Biochemist: Which surface does this antibody Fv cover on its target, a dienelactone hydrolase domain-containing protein from an unclassified Devosia?

Target: MTEQLEIVLPPDGSGPGVLVIHPWWGCNQTVLDFGRRLAERGFVVGLADAFEGNVATERDTAQGLLERYWQSAPALLADNVRTLAAHAAVTGGVSGLGFSFGGFQLLQLQEELPLRRVVTYYADREVRLKVPVLGHFAETDPFADDQDGMIRKLEAAGAPSTAIVYPHTTHWFAEADRPEYDAAAAEAAFERSVAFLRAD

Starting Fv: VH: EVKLVESGGGLVKPGGSLKLSCAASGFIFEVYQMSWVRQTADKRLEWVASINFDNREKYSGSVKGRFTISRDIARNILYLQMSSLRSEDTAMYYCARSRYYEPAAEHWGQGTLVTVSS VL: DVVVTQTPLSLPVSLGDQASISCRSSEVFKDSYRNLFLEWYLQKPGQSPKLLIYKVSDRLPGVPDRFSGSGSGTDFTLKISRVEAEDLGVYYCFDRYFKNRKFGGGTKLEIK

Predicted starting complex, target first:
Amino acid sequence: MTEQLEIVLPPDGSGPGVLVIHPWWGCNQTVLDFGRRLAERGFVVGLADAFEGNVATERDTAQGLLERYWQSAPALLADNVRTLAAHAAVTGGVSGLGFSFGGFQLLQLQEELPLRRVVTYYADREVRLKVPVLGHFAETDPFADDQDGMIRKLEAAGAPSTAIVYPHTTHWFAEADRPEYDAAAAEAAFERSVAFLRAD
Amino acid sequence: EVKLVESGGGLVKPGGSLKLSCAASGFIFEVYQMSWVRQTADKRLEWVASINFDNREKYSGSVKGRFTISRDIARNILYLQMSSLRSEDTAMYYCARSRYYEPAAEHWGQGTLVTVSS
Amino acid sequence: DVVVTQTPLSLPVSLGDQASISCRSSEVFKDSYRNLFLEWYLQKPGQSPKLLIYKVSDRLPGVPDRFSGSGSGTDFTLKISRVEAEDLGVYYCFDRYFKNRKFGGGTKLEIK
């Protein structure tokens, strides 16, 4: 097994694994910084890159990346889960955390692979939940297909699964490079994610 | 080249059923939102149903419970199964394609005519 | 339910005239995404509808710059600075912000 997946170690050198999966903007500096923050909280963080280092700042470009990498992304991301799970620094199971496209992919991966927990940011997908899921949702999300349905599914699953809706936010509210960024909501979501990912 | 070709229209009696198809080519079918839009004789356009890249279906209130949208990703075909047809369902039915996060309908088929008449 | 109102329903013009078509959506939203989901389509006789403008004001490649879209919130306008024969047909606005999925009633642009 190669170490092609970028992995950020916590200060203590080992800990539970978390695969972070980027939105359709690609694995950009915001995602890299998010992963570093997460590793500082004690996680061995894998930074998935389904787009071969390509990033987008405009929606047309992002749609093109999605089209180019759609067919390959599921298999690559599944391999990233296995690579992280096999890493010597990982002392527990592997969880996932994903934004938009990344959350969409994780919702399918958790049905197919033994992930421990999943955190999603503004993502919905018609799947069966096999693991605890924490969903972070924007109050107004014109990009969501069935956010209400996803929230109901998380509520029906019951603790530890849960859904949080952030007032006065829209899609991409947790991404610091976006005009949609809401610092208070993003910080609250980050702390909830850390607590959720730590829980047994 | 993006191409959408509808078929399966025809004359059907009220209460009957009909299945429309839209053959798609020139793009990766599953990463788009696909929709059915109909045009009645008075030239009004009505969105009928959409199916997203994750197979999540949405319906207008006028057809919910009677119509089913579906797709075959491997064959690049969009379907509309219509049941309990009414005279007000008489229309030209268009297949349309939209982007994942910017769902403007950039491409439309030529349409297939459904006539519901006794 | 959202109501999308288009005026006028019929717009007779002479070639070379400016044309202006109004679209009003009954729902008001104050967020940065509202304008991403208002579109204009043209249906020429015997053809299917074709996208002209998306995101209120963005022309699809190949659409002449005599077409311009504007507006925000609830009120949107399509203007044609100098009508040409190829511009004749029925124009539709479409509001698909959030859960909206409604076309306007159409505006027939025709020769006087």

Structural biologist: It covers a helical face bearing Gln63, Leu66, Glu67 and Trp70, plus nearby loops containing Glu126, Pro142 and Asp145. Numbering is sequential along each chain, and binder residues carry VH or VL. All structures and binding effects here come from computation, not laboratory measurement.

Biochemist: What does VH Asp54Glu do in CDR-H2?

Structural biologist: It is expected to reduce affinity sharply. VH Asp54 rests against Phe104, near the like-charged Asp145. The longer glutamate may worsen that repulsion, but the candidate has no reliable pose to check.

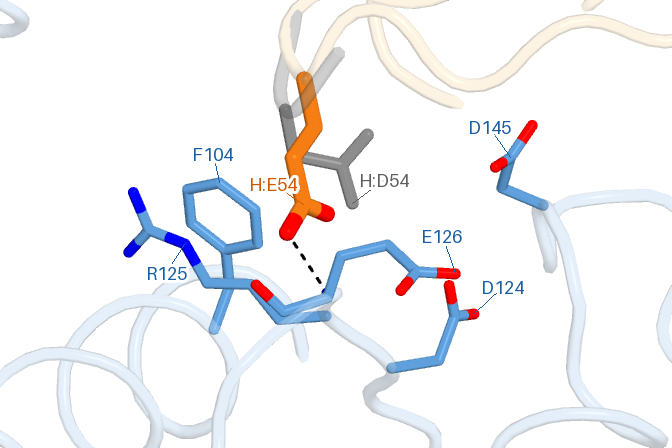
VH Asp54Glu near target Phe104, Arg125 and Asp145, with the old side chain gray, the new orange and target residues blue. Dashes in these pictures mark polar contacts in a single prediction; a bond that most other predictions lack is treated as absent in the text.

Biochemist: And VH Glu30Phe + VH Tyr100His + VL Phe37Val?

Structural biologist: Expected affinity is essentially unchanged. VH Phe30 gives up a hydrogen bond to Trp70 but lies against it and Gln71. VH His100 loses the tyrosine's contacts with Gln63 and Leu66, while VL Val37 still meets Pro142. New CDR-H2 salt bridges may offset the losses.

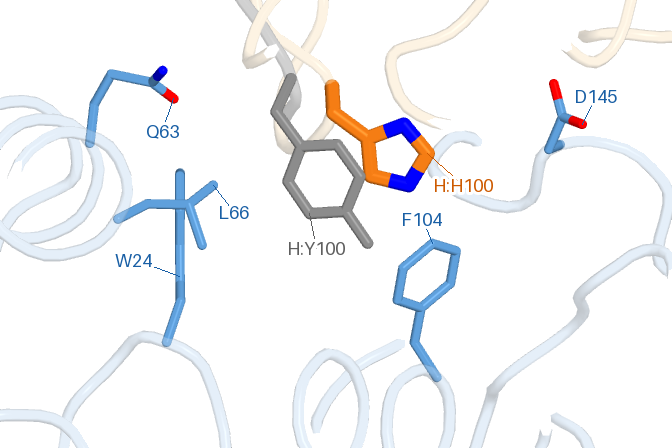
VH Tyr100His with target Gln63, Leu66 and Asp145.

Biochemist: What about VH Ile28Val + VL Leu36Asp?

Structural biologist: Little change in affinity is predicted. The smaller VH Val28, in CDR-H1, still touches Glu67 and adds a backbone hydrogen bond to it. Neither residue at VL 36 makes a lasting contact.

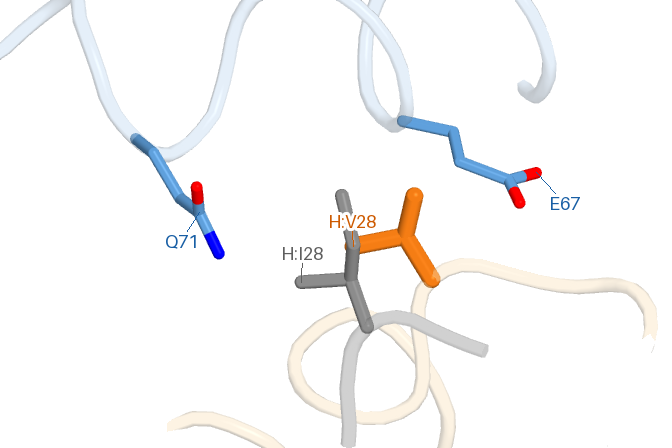
VH Ile28Val with target Glu67 and Gln71.

Biochemist: How does VH Arg99Gly + VL Lys99Asn fare?

Structural biologist: This pair is expected to enhance affinity and becomes the current lead. The CDR3 replacements remove salt bridges to Asp60 and Asp148, respectively, while new ones join VH Asp54 to Arg125 and VH Lys58 to Asp145. Perhaps the Fv seats better, but the contacts neither explain the gain clearly nor single out either replacement.

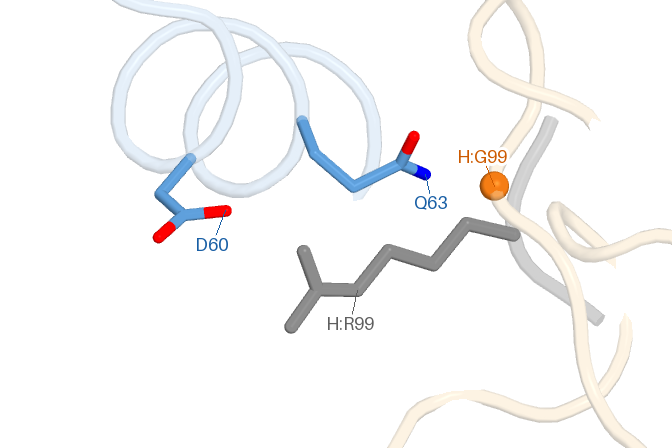
VH Arg99Gly with target Asp60 and Gln63.

Biochemist: What follows from VH Val31Ile?

Structural biologist: It is expected to reduce affinity. Isoleucine keeps valine's contacts with Glu67 and Trp70 and reaches Leu66, but VH Phe53 loses touch with Trp70. The extra carbon may crowd a site that valine already fills.

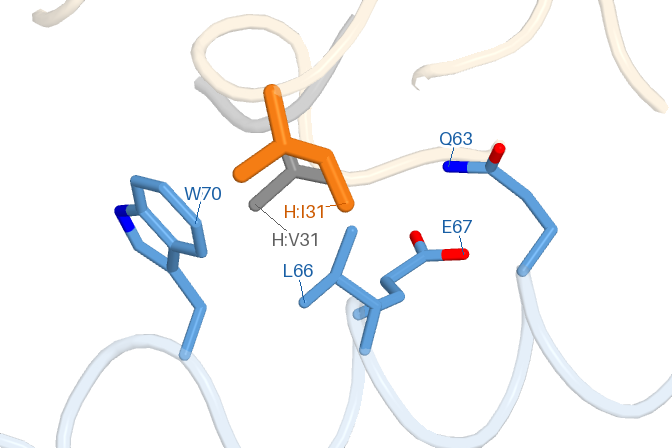
VH Val31Ile with target Leu66, Glu67 and Trp70.

Biochemist: And VH Tyr100Ile, in CDR-H3?

Structural biologist: Enhanced affinity is expected, making this the current lead. Tyrosine lay against Leu66 and Trp70; isoleucine nestles among Gln63, Leu66 and Glu67, keeping the backbone hydrogen bond to Gln63. Neighboring VH Tyr101 gains Leu66, though it loses a hydrogen bond to Ser100. A compact hydrophobic side chain plausibly fits this helix more snugly.

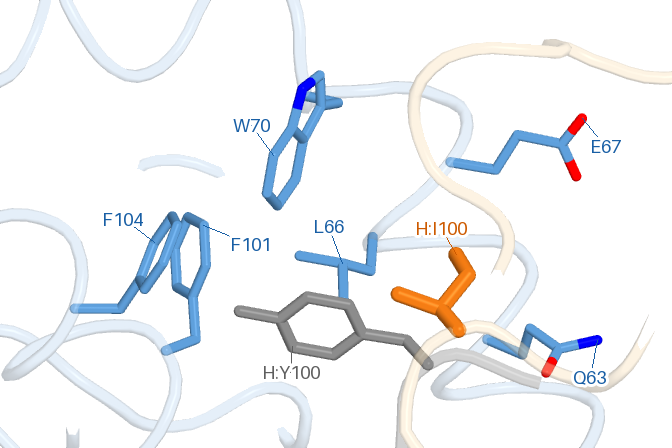
VH Tyr100Ile with target Gln63, Leu66, Glu67 and Trp70.

Biochemist: What happens with VH Glu102Gly?

Structural biologist: A large reduction in affinity is expected. Glutamate lies against the positively charged Arg59, whereas glycine only grazes Pro142 and Phe143. More distant bonds to Trp70 and Arg125 also disappear, suggesting that a looser CDR-H3 shifts the whole Fv.

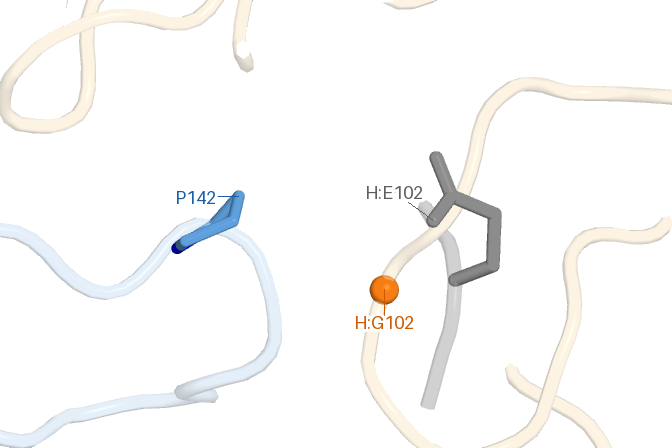
VH Glu102Gly with target Pro142, the old binder overlaid on the new pose.

Biochemist: How about VH Pro103Phe + VL Ser32Glu?

Structural biologist: Predicted affinity stays about level. VH Pro103 only brushes Pro142, and phenylalanine finds no stable partner. In CDR-L1, VL Glu32 just reaches His168, where serine had no regular contact. Neither engages the target much.

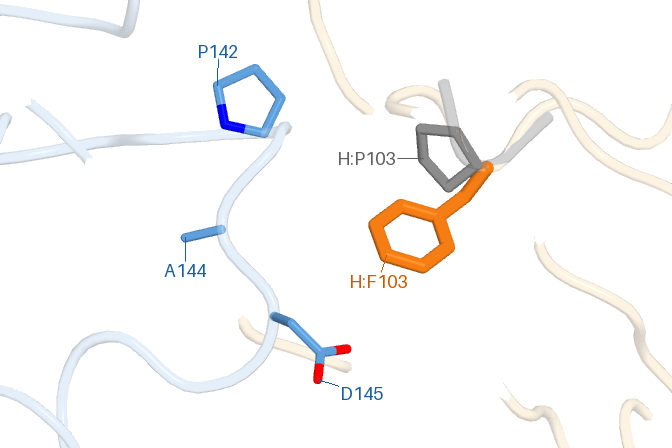
VH Pro103Phe with target Pro142, Ala144 and Asp145.

Biochemist: And VH Ile100Pro + VH Pro103Val?

Structural biologist: Together they are expected to reduce affinity. VH Pro100 meets Trp24 and Leu66 but loses Glu67 and Gln63, backbone hydrogen bond included, while VH Val103 makes only glancing contacts. Proline lacks an amide hydrogen and restricts the backbone, which may matter, though either replacement could reshape the loop.

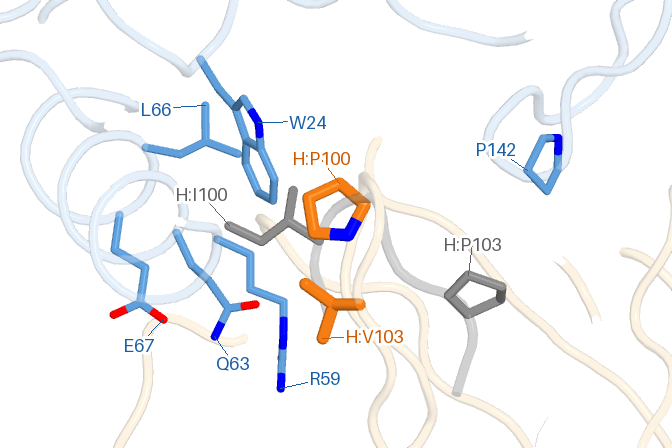
VH Ile100Pro + VH Pro103Val with target Trp24, Gln63, Leu66 and Pro142.

Biochemist: What comes of VH Arg56His + VH Glu102Gln + VL Tyr33Asn?

Structural biologist: This candidate is expected to reduce affinity severely, and its placement is uncertain. In the current lead, VH Arg56 forms salt bridges with Asp124, Glu126 and Asp145, VH Glu102 meets Arg59, and VL Tyr33 covers Thr169 and Thr170. Shorter, mostly neutral histidine probably cannot serve that acidic cluster, but all three replacements could contribute.

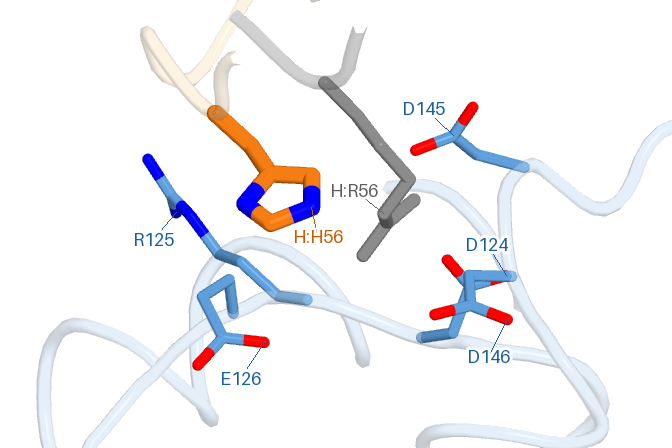
VH Arg56His with target Asp124, Glu126 and Asp145.

Biochemist: And VH Arg56Gln + VH Ile100Leu + VL Tyr97Arg?

Structural biologist: Much lower affinity is expected, without a trustworthy pose. Glutamine cannot form the arginine's salt bridges, leucine changes the branching beside Leu66, and VL Tyr97 only skimmed Thr140. Both candidates lacking VH Arg56 fare poorly, which implicates its charge without isolating it.

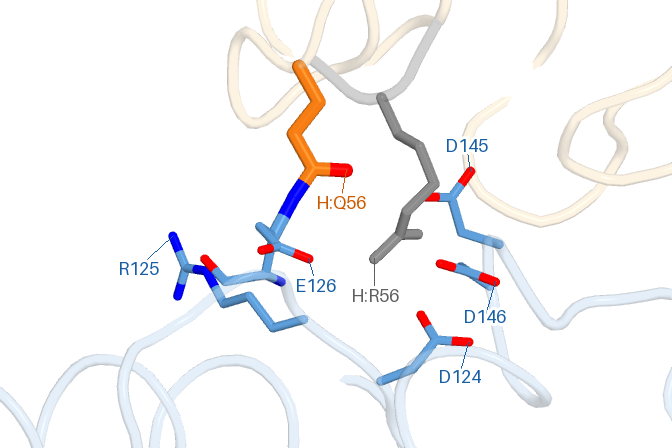
VH Arg56Gln with target Asp124, Glu126 and Asp145.

Biochemist: What of VH Tyr32Trp + VH Tyr101Arg + VH Glu106Val?

Structural biologist: The expected result is a steep reduction in affinity, with no dependable pose. The replacements remove a tyrosine hydrogen-bonded to Glu67, put charge where a ring met Trp24, Leu66 and Phe143, and eliminate a salt bridge to Arg59. Any of these could be costly.

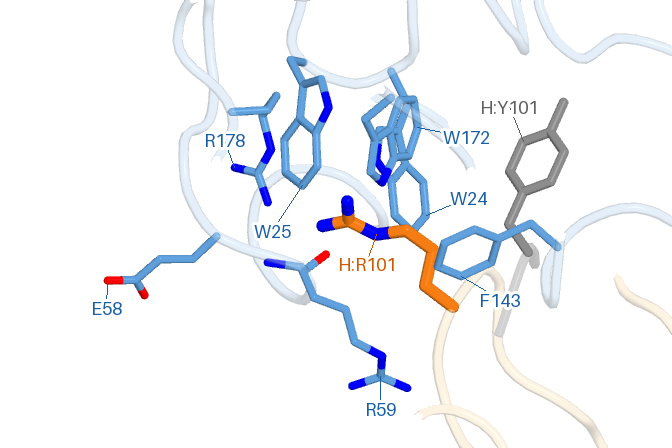
VH Tyr101Arg with target Trp24, Arg59 and Phe143, the candidate overlaid on the earlier pose.

Biochemist: How does VH Ile28Leu + VH Phe53Leu + VL Ser32Glu do?

Structural biologist: It is expected to enhance affinity and becomes the current lead. VH Leu28 keeps Glu67 and extends to Trp70 and Gln71, while VH Leu53 preserves the hydrophobic contacts with Trp70 and Phe104. VL Glu32 now hydrogen-bonds to His168, although VH Asp54 loses its Arg125 salt bridge. Broader coverage may explain the gain, but VL Ser32Glu also appeared in a neutral candidate, and no replacement is isolated.

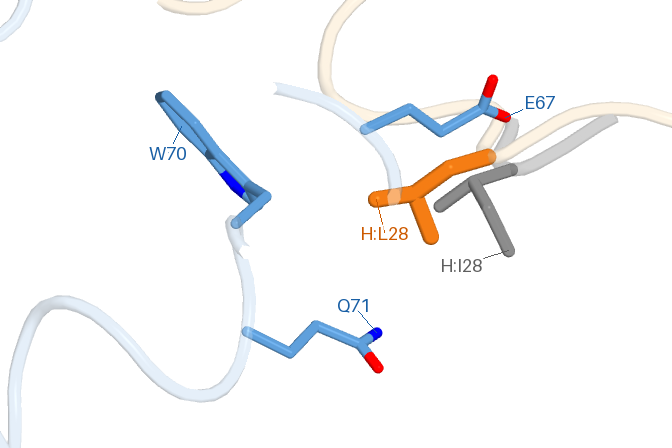
VH Ile28Leu with target Glu67, Trp70 and Gln71.

Biochemist: And VH Glu102Gly on this background?

Structural biologist: Again it is expected to reduce affinity greatly. Glycine trades Arg59 for faint contact with Pro142 and Phe143. VH Glu106 also loses Arg59, VH Tyr101 loses Leu66, and the hydrogen bond to His168 goes. The glutamate probably helps hold CDR-H3 in place.

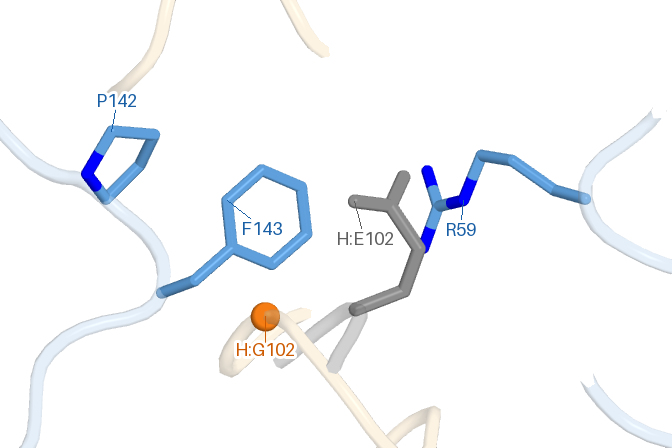
VH Glu102Gly with target Arg59, Pro142 and Phe143.

Biochemist: Which design is best overall?

Structural biologist: It combines VH Ile28Leu + VH Phe53Leu + VH Arg99Gly + VH Tyr100Ile + VL Ser32Glu + VL Lys99Asn. Its interface is confidently modelled, and its expected affinity is far above that of the starting Fv.

Final Fv: VH: EVKLVESGGGLVKPGGSLKLSCAASGFLFEVYQMSWVRQTADKRLEWVASINLDNREKYSGSVKGRFTISRDIARNILYLQMSSLRSEDTAMYYCARSGIYEPAAEHWGQGTLVTVSS VL: DVVVTQTPLSLPVSLGDQASISCRSSEVFKDEYRNLFLEWYLQKPGQSPKLLIYKVSDRLPGVPDRFSGSGSGTDFTLKISRVEAEDLGVYYCFDRYFNNRKFGGGTKLEIK

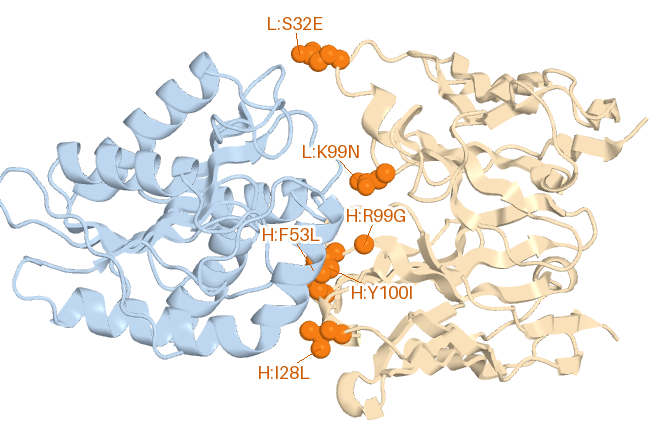
The final complex, with the target pale blue, the binder pale orange and side chains differing from the start as orange spheres.

Biochemist: So what does this target want?

Structural biologist: The predictions favor aliphatic side chains around Leu66, Glu67 and Trp70: valine at VH 31, isoleucine at VH 100 and, less certainly, leucines at VH 28 and 53. They favor a short aspartate at VH 54 and glutamate at VH 102, beside Arg59. Evidence from combined replacements supports arginine at VH 56 facing the acidic loops, tyrosines at VH 32, VH 101 and VL 33, and glutamates at VH 106 and VL 32.

They argue against lengthening VH 31 or 54, glycine at VH 102 and probably proline at VH 100. Not every salt bridge needs keeping, since predicted affinity rises when those from VH 99 and VL 99 are removed together.